# Notebook: a minibinder for a DUF6968 domain-containing protein

Target, a DUF6968 domain-containing protein from Hyphomicrobiales (possibly one domain of it): MLIATRLITLIQNSNKIQVEVRLFAPIKEEADWICWYEIDWPSARRSSFAAGLDSMQAIYLAQQKIGIDIYMSNHHAKGSIYWQTPNSGYGFPVPKNGRVFLVGEDKIFDG

Starting binder: MVDEKAVDLFVAAYSNSARMMEYLENDPEVYEDLKDHAIDYLDSKGVTDPEEQQEFIDKVVQKIREKLK

Structure prediction before any mutation:
Amino acid sequence: MLIATRLITLIQNSNKIQVEVRLFAPIKEEADWICWYEIDWPSARRSSFAAGLDSMQAIYLAQQKIGIDIYMSNHHAKGSIYWQTPNSGYGFPVPKNGRVFLVGEDKIFDG
Amino acid sequence: MVDEKAVDLFVAAYSNSARMMEYLENDPEVYEDLKDHAIDYLDSKGVTDPEEQQEFIDKVVQKIREKLK
Repeated sequence: MLIATRLITLIQNSNKIQVEVRLFAPIKEEADWICWYEIDWPSARRSSFAAGLDSMQAIYLAQQKIGIDIYMSNHHAKGSIYWQTPNSGYGFPVPKNGRVFLVGEDKIFDG
Repeated sequence: MVDEKAVDLFVAAYSNSARMMEYLENDPEVYEDLKDHAIDYLDSKGVTDPEEQQEFIDKVVQKIREKLK
């Protein structure tokens, strides 16, 4: 079940493409909770998950993993992707050791 | 040459749950997810040699194991 979305903008060949980031409701597995997410890149949909000890942790870790996915992407490296304005950050948390990669408002927002 | 900051970030992404090492060792889909993510990243940085890519992945997995011990 889809519970949250964010639209980010990708610039390709001077065209703006909307990339949807989707977060799904955490699902109880045998030993923990699994929270799936998707990033709908034009080349291929990225689908992955985070695992947590409860549903709250699974959601939090999934958001951190989304942040890592975006910051480690070639699109971020090229500067061709943004959320609200170029270089303003994406509004996702990252783990503490990922703070060195943050730009814009993400530097201020402690994830 | 291995990007240590990137290694550490992948470690953080895949070690925020105490059970993650159990998943990486016992669920092929979890290991393949890490591998695919790392390969996509390394390809984008021009690191395309499969042996070099596997060394990065092995280093990530080993550091996760040490962290979650």

Every structure and every verdict on binding below comes from computation, not from experiment.

## 1. Changes at positions 5, 12 and 33

The starting design is the first template. The candidate combines lysine 5 to glutamate, alanine 12 to glycine and aspartate 33 to glutamate. In the template, the binder's Lys5, on helix 1, only grazes the target's Phe101, while Ala12 on the same helix rests against Pro95. Asp33, on helix 3, forms salt bridges with the target's Arg46 and Lys65 and hydrogen-bonds to Ser48.

The candidate underperforms the template in silico, and the template stays. Glu33 keeps all of Asp33's polar partners, and Glu5 sits more firmly on Phe101. Gly12, however, has only faint contact with the target. Losing the alanine's methyl group may contribute, but the changes came together and none can be singled out.

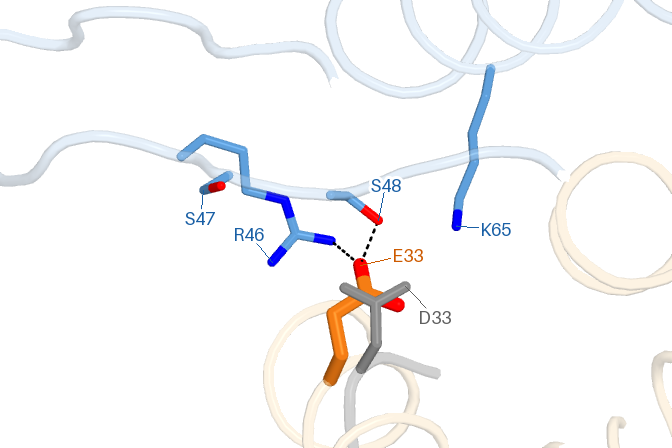
Aspartate 33 to glutamate, with the old side chain in gray, the new one in orange and target residues including Arg46, Ser48 and Lys65 in blue. These views use one predicted model apiece and draw its polar contacts as dashes; the text follows the consensus of the predictions, so the two can differ.

## 2. A change at position 33

The change is aspartate 33 to tryptophan, on helix 3. The template's Asp33 is the acid paired with the target's Arg46 and Lys65 and hydrogen-bonded to Ser48.

The calculation strongly disfavors this candidate, so the template is kept. The model cannot place Trp33 with confidence. A likely reason is that a bulky, neutral ring cannot replace a negative charge between two basic target residues.

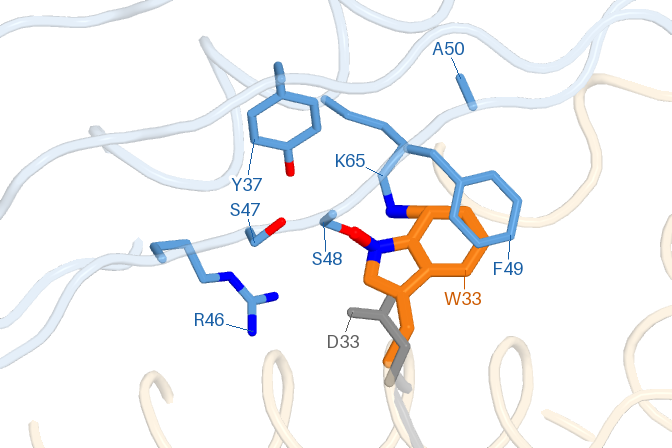
Aspartate 33 to tryptophan, near the target's Arg46, Ser48, Phe49 and Lys65.

## 3. Changes at positions 9, 37 and 45

This candidate carries leucine 9 to methionine, histidine 37 to serine and lysine 45 to glutamine. Leu9, on helix 1, nestles among the target's Ile68, Met72 and Phe101. His37, on helix 3, touches and hydrogen-bonds to Arg46 and Asp69. Lys45, farther along helix 3, has no lasting contact with the target.

By the model, the candidate is about as likely to bind as the template, which remains in place. Met9 keeps Leu9's neighbors and also reaches Val94 and Gly98. Ser37 retains only a hydrogen bond to Arg46, and Gln45 just brushes Ala77. Gains and losses may offset each other, though the combination cannot show which matter.

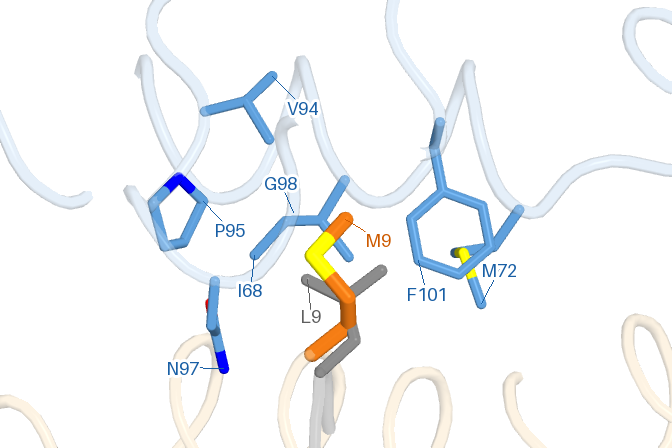
Leucine 9 to methionine, among the target's Ile68, Met72, Val94, Gly98 and Phe101.

## 4. A change at position 14

The change is tyrosine 14 to leucine, near the end of helix 1. Tyr14 lies against the target's Lys65.

The candidate comes out behind in the prediction, and the template is unchanged. Leu14 has no reliable modelled position. Leucine is oily but lacks tyrosine's aromatic ring and hydroxyl, which probably makes it a poorer neighbor for a charged lysine.

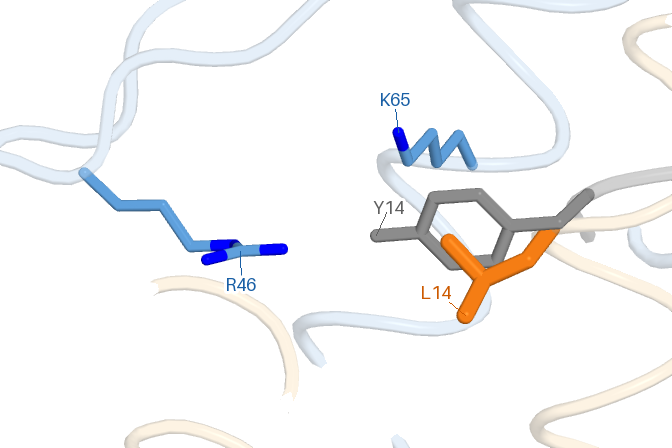
Tyrosine 14 to leucine, with the target's Arg46 and Lys65.

## 5. A change at position 33

Here the change is aspartate 33 to threonine. The residue replaced is again the acid that bridges to the target's Arg46 and Lys65 and hydrogen-bonds to Ser48.

The candidate is less likely to bind, by the model, and is not carried forward. Thr33 cannot be placed confidently. Threonine is polar but uncharged, so it cannot form the salt bridges, the probable source of the loss.

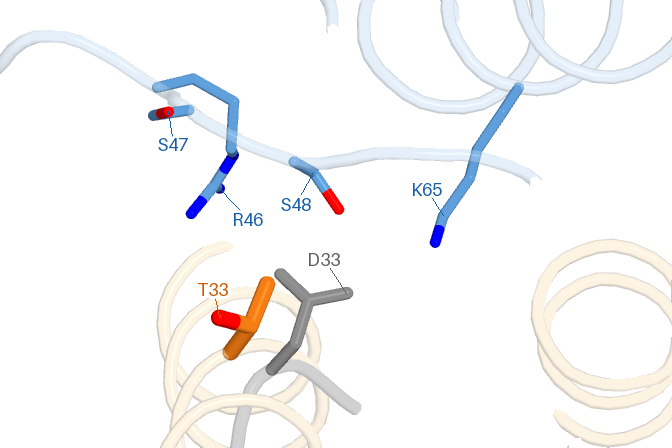
Aspartate 33 to threonine, facing the target's Arg46, Ser48 and Lys65.

## 6. A change at position 12

The change is alanine 12 to aspartate, on helix 1. Ala12 makes a small contact with the target's Pro95.

The calculation puts the candidate level with the template, which stays. Asp12 still touches Pro95 and adds contact and a hydrogen bond with Asn97. Meanwhile the binder's Asp8 exchanges its backbone hydrogen bond to Asn97 for simple packing. One polar link may be replacing another, which would fit the even result.

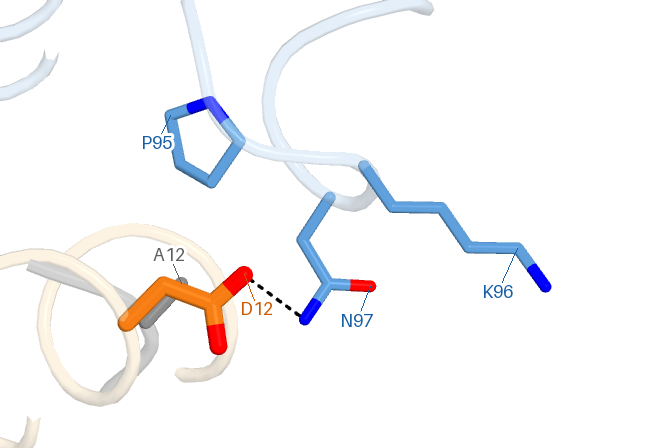
Alanine 12 to aspartate, beside the target's Pro95, Lys96 and Asn97.

## 7. A change at position 37

The change is histidine 37 to isoleucine, on helix 3. His37 contacts and hydrogen-bonds to the target's Arg46 and Asp69.

This candidate comes out ahead in the prediction and becomes the new template. Ile37 gives up the hydrogen bonds but still touches Arg46 and Asp69, and adds Met72. Nearby, the binder's Tyr41 gains contact with Phe101 and a backbone-to-backbone hydrogen bond with Met72. Arg19 now touches Asp32, while Ser44 loses Asn74. The likely benefit is an oily side chain beside oily Met72.

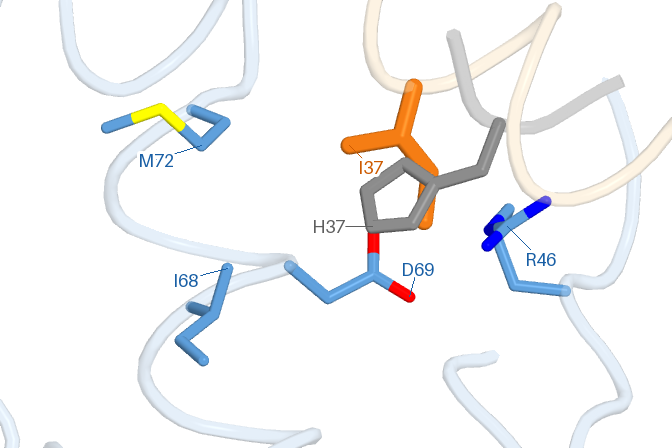
Histidine 37 to isoleucine, near the target's Arg46, Ile68, Asp69 and Met72.

## 8. A change at position 13

With Ile37 in the template, the next change is alanine 13 to glutamine, on helix 1. Ala13 makes a small contact with the target's Ile68.

The candidate is neither favored nor disfavored by the calculation, and the template holds. Gln13 hydrogen-bonds to Gln64 and to the backbone of Leu61, and also lies along Lys65 and Ile68. Why these extra contacts bring no predicted gain is not clear from the model.

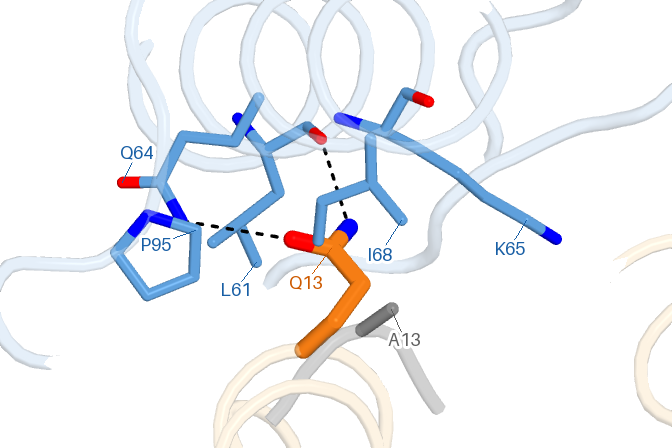
Alanine 13 to glutamine, near the target's Leu61, Gln64, Lys65 and Ile68.

## 9. A change at position 14

Tyrosine 14 to leucine returns, this time on the template with Ile37. Tyr14 still rests on the target's Lys65.

The candidate again underperforms in silico, and the template is retained. Leu14 finds no lasting contact with the target. Elsewhere in the binder, Leu9 loses Met72, and Tyr23 loses Ile34 and Phe49 while gaining Asp32; Ala6 picks up Phe101. As before, the missing aromatic, polar side chain is the likeliest explanation.

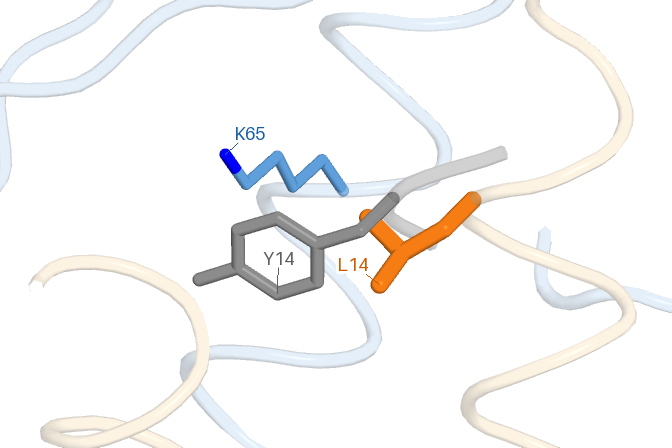
Tyrosine 14 to leucine on the later template, with the target's Lys65.

## 10. A change at position 19

The change is arginine 19 to glutamine, at the start of helix 2. Arg19 touches the target's Ala31 and Asp32 and forms a salt bridge with Asp32.

The calculation favors this candidate, which becomes the template. Gln19 has no salt bridge, but it still touches Asp32 and extends over Ala51, Gly52 and Leu53. Around it, the binder's Ser17 gains a hydrogen bond to the backbone of Ala51, Met20 meets Ala50, and Tyr23 contacts Asp32. The broader contact may outweigh the lost charge pairing.

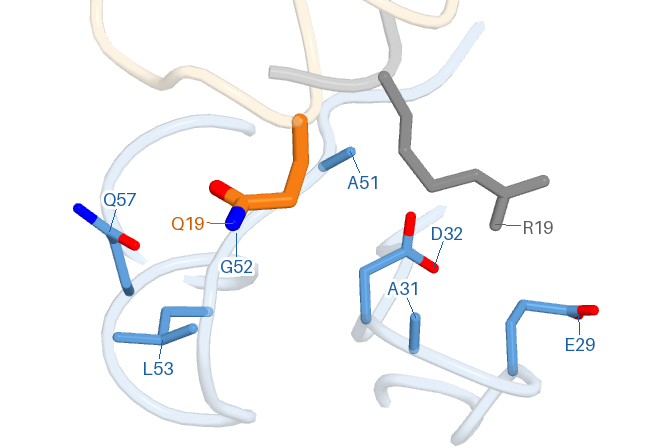
Arginine 19 to glutamine, near the target's Asp32, Ala51, Gly52 and Leu53.

## 11. A change at position 41

The change is tyrosine 41 to leucine, on helix 3. Tyr41 lies against the target's Met72 and Phe101.

The candidate is much less likely to bind, by the model, and the template stays. Leu41 keeps Met72 but loses Phe101. Farther away, the binder's Gln19 loses Gly52, and Tyr23 loses its hydrogen bond and contact with Asp32. The smaller, non-aromatic side chain probably covers less of the oily patch, though that alone does not explain the distant losses.

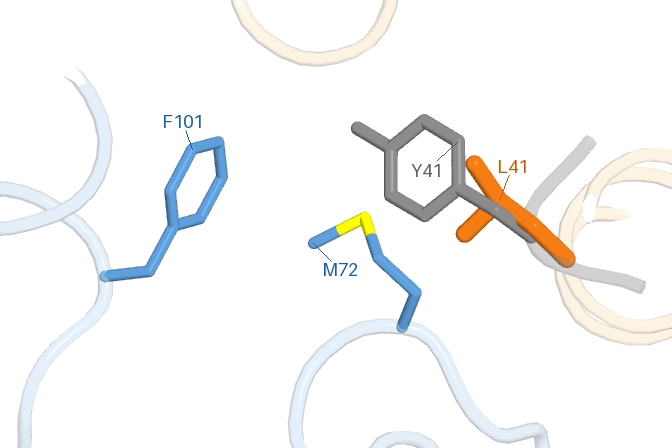
Tyrosine 41 to leucine, with the target's Met72 and Phe101.

## 12. Changes at positions 12, 13 and 40

This candidate joins alanine 12 to aspartate, alanine 13 to glutamine and aspartate 40 to glutamate. Ala12 touches the target's Pro95, and Ala13 barely meets Ile68. Asp40, on helix 3, contacts Ser73 and Asn74 and hydrogen-bonds to both the side chain and the backbone of Asn74.

The candidate outperforms the template in silico and replaces it. Asp12 touches Pro95 and hydrogen-bonds to Asn97, side chain and backbone. Gln13 covers Lys65 and Ile68. Glu40 keeps its contacts and the bond to Asn74's backbone, but not the one to its side chain. The polar additions on helix 1 may help, yet the changes at 12 and 13 were each neutral alone on earlier templates, and the change at 40 was never isolated. The credit stays shared.

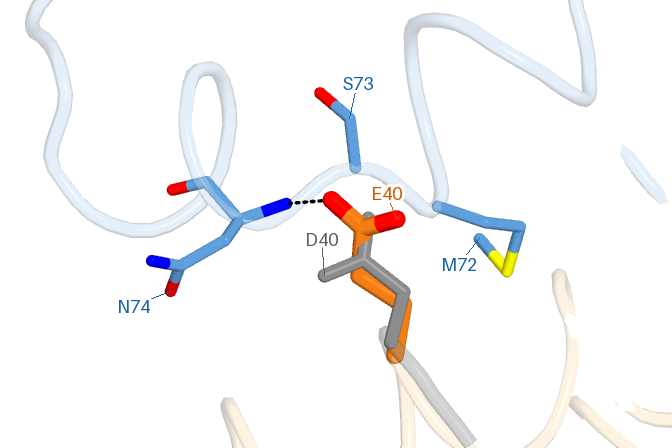
Aspartate 40 to glutamate, near the target's Met72, Ser73 and Asn74.

## 13. Changes at positions 6, 8 and 33

The changes are alanine 6 to proline, aspartate 8 to lysine and aspartate 33 to asparagine. On helix 1, Ala6 skims the target's Phe101 and Asp8 contacts Asn97. Asp33 keeps its salt bridges to Arg46 and Lys65 and its hydrogen bond to Ser48.

The candidate falls far behind in the prediction, and the template stays. None of the new side chains has a trustworthy position. Asparagine removes the charge at 33, and proline tends to disrupt helices; either could hurt, but the trial does not separate them.

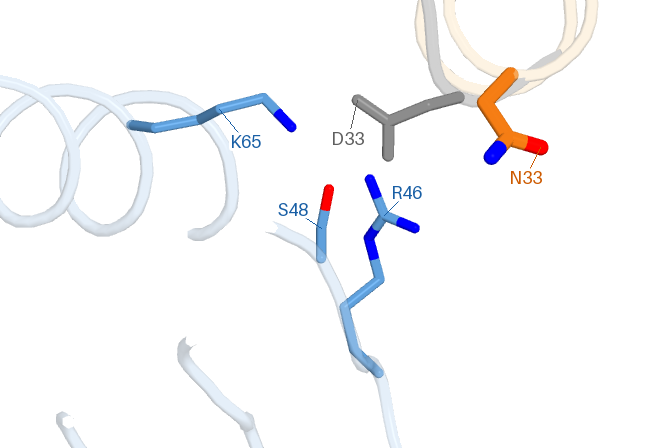
Aspartate 33 to asparagine, laid onto the earlier design's pose near the target's Arg46, Ser48 and Lys65.

## 14. A change at position 31

The change is tyrosine 31 to arginine, on helix 3. Tyr31 has no lasting contact with the target.

Even so, the calculation strongly disfavors the candidate, and the template remains. Arg31 does not touch the target either. On the binder's helix 1, Lys5 loses Phe101, Asp8 loses Asn97, and Asp12 loses its hydrogen bond to Asn97's backbone. Direct contacts do not explain the result; a large charged side chain may disturb the binder itself.

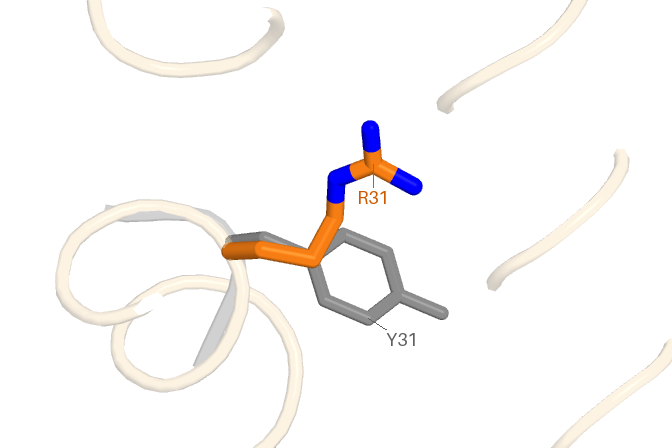
Tyrosine 31 to arginine, with no target residue close enough to be drawn.

## 15. A change at position 9

The change is leucine 9 to asparagine, on helix 1. Leu9 now touches the target's Ile68, Met72, Pro95, Asn97, Gly98 and Phe101.

The candidate is far less likely to bind, by the model, and is set aside. Asn9 has no dependable placement. A polar side chain is probably a poor match for surroundings this oily.

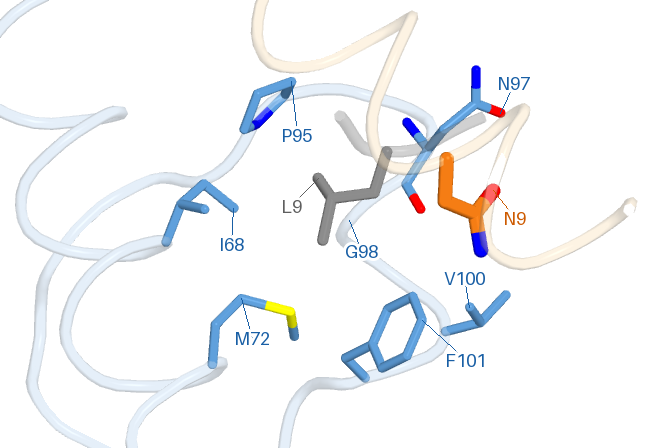
Leucine 9 to asparagine, laid onto the earlier design's pose among the target's Ile68, Met72, Pro95 and Phe101.

## 16. Changes at positions 17, 23 and 40

This candidate has serine 17 to methionine, tyrosine 23 to leucine and glutamate 40 to leucine. Ser17, in the loop after helix 1, hydrogen-bonds to the backbone of the target's Ala51. Tyr23, on helix 2, hydrogen-bonds to Asp32 and also touches Ile34, Phe49 and Ala51. Glu40 contacts Ser73 and Asn74 and hydrogen-bonds to Asn74's backbone.

The candidate underperforms by a wide margin in silico, leaving the template in place. The model settles on no clear position for any of the new side chains. All of them are oily and cannot make the hydrogen bonds they replace, a plausible shared cause, though the individual shares are unknown.

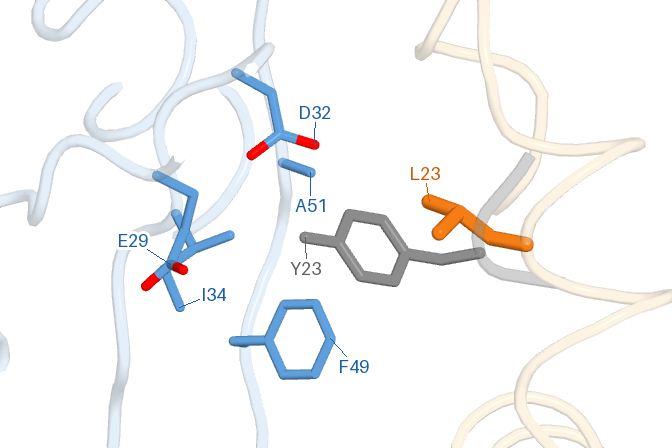
Tyrosine 23 to leucine, laid onto the earlier design's pose near the target's Asp32, Ile34, Phe49 and Ala51.

## 17. A change at position 37

The change is isoleucine 37 to aspartate. Ile37 lies against the target's Arg46 and Met72.

The calculation disfavors the candidate heavily, and the template is kept. Asp37 has no confident placement. A negative charge probably suits neither oily Met72 nor the nearby acid, Asp69, even with Arg46 close by.

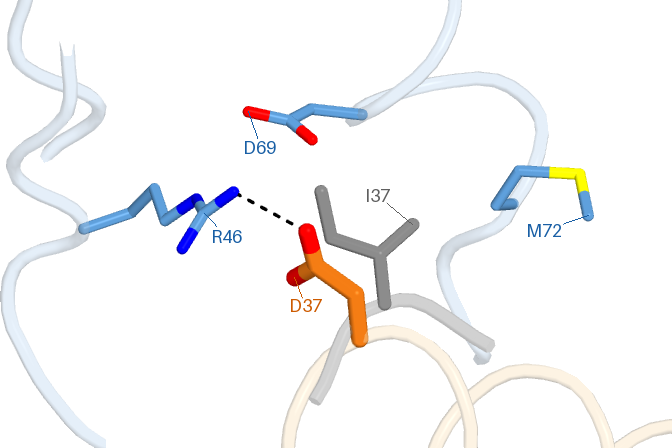
Isoleucine 37 to aspartate, with the target's Arg46, Asp69 and Met72.

## 18. A change at position 17

The change is serine 17 to asparagine, in the loop between helices 1 and 2. Ser17 hydrogen-bonds to the backbone of the target's Ala51.

The candidate comes out far behind in the prediction, so the template stands. Asn17 keeps that hydrogen bond and adds contact with Ala51. Its neighbors in the binder fare less well: Tyr14 loses Lys65, Asn16 loses a hydrogen bond to Gln64, and Gln19 loses Ala51. The larger side chain may unsettle this tight loop, but the contacts do not prove it.

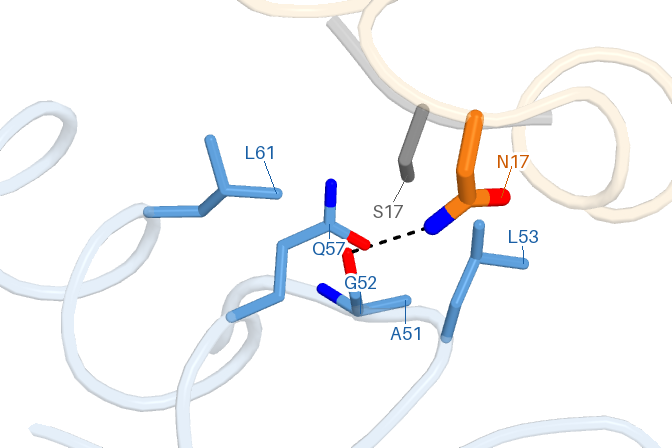
Serine 17 to asparagine, near the target's Ala51, Gly52, Leu53 and Leu61.

## The best design and what the target wants

The overall best is the template from candidate 12, with Asp12, Gln13, Gln19, Ile37 and Glu40. It is predicted to bind far better than the starting design, and its modelled interface is confident.

Final binder: MVDEKAVDLFVDQYSNSAQMMEYLENDPEVYEDLKDIAIEYLDSKGVTDPEEQQEFIDKVVQKIREKLK

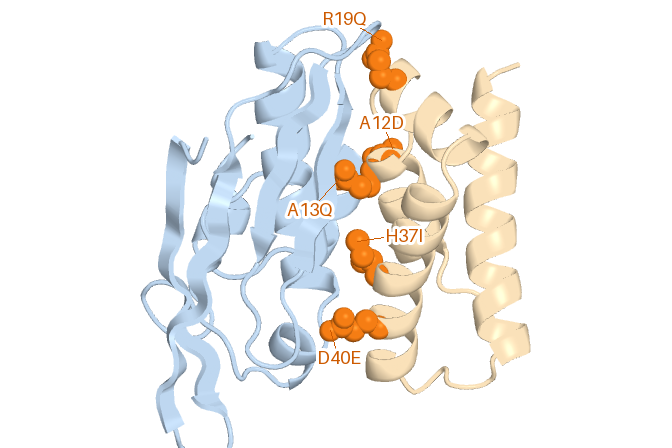
The whole final complex, with the target in pale blue, the binder in pale orange and the side chains that differ from the start as orange spheres.

The predictions favor an oily side chain at binder position 9, against the target's Ile68, Met72 and Phe101; asparagine there is strongly disfavored, while methionine is tolerated in a combination. Tyrosine suits position 41, beside Met72 and Phe101, and position 14, beside Lys65. Leucine is a poor substitute at both.

At position 33, they favor an acid facing Arg46 and Lys65. Tryptophan and threonine both lose ground, while glutamate keeps the contacts but was tried only in a losing combination. Position 37 prefers isoleucine near Met72 to histidine, and aspartate is best avoided.

Glutamine is favored over arginine at 19. Small Ser17 is worth keeping, since even asparagine, which preserves its hydrogen bond, does much worse. Tyr31 also deserves protection, although it does not touch the target. Aspartate at 12, glutamine at 13 and glutamate at 40 are favored as a set, with their separate shares unresolved. Tyr23 looks valuable for its contacts with Asp32 and Phe49, but its replacement was never tested alone.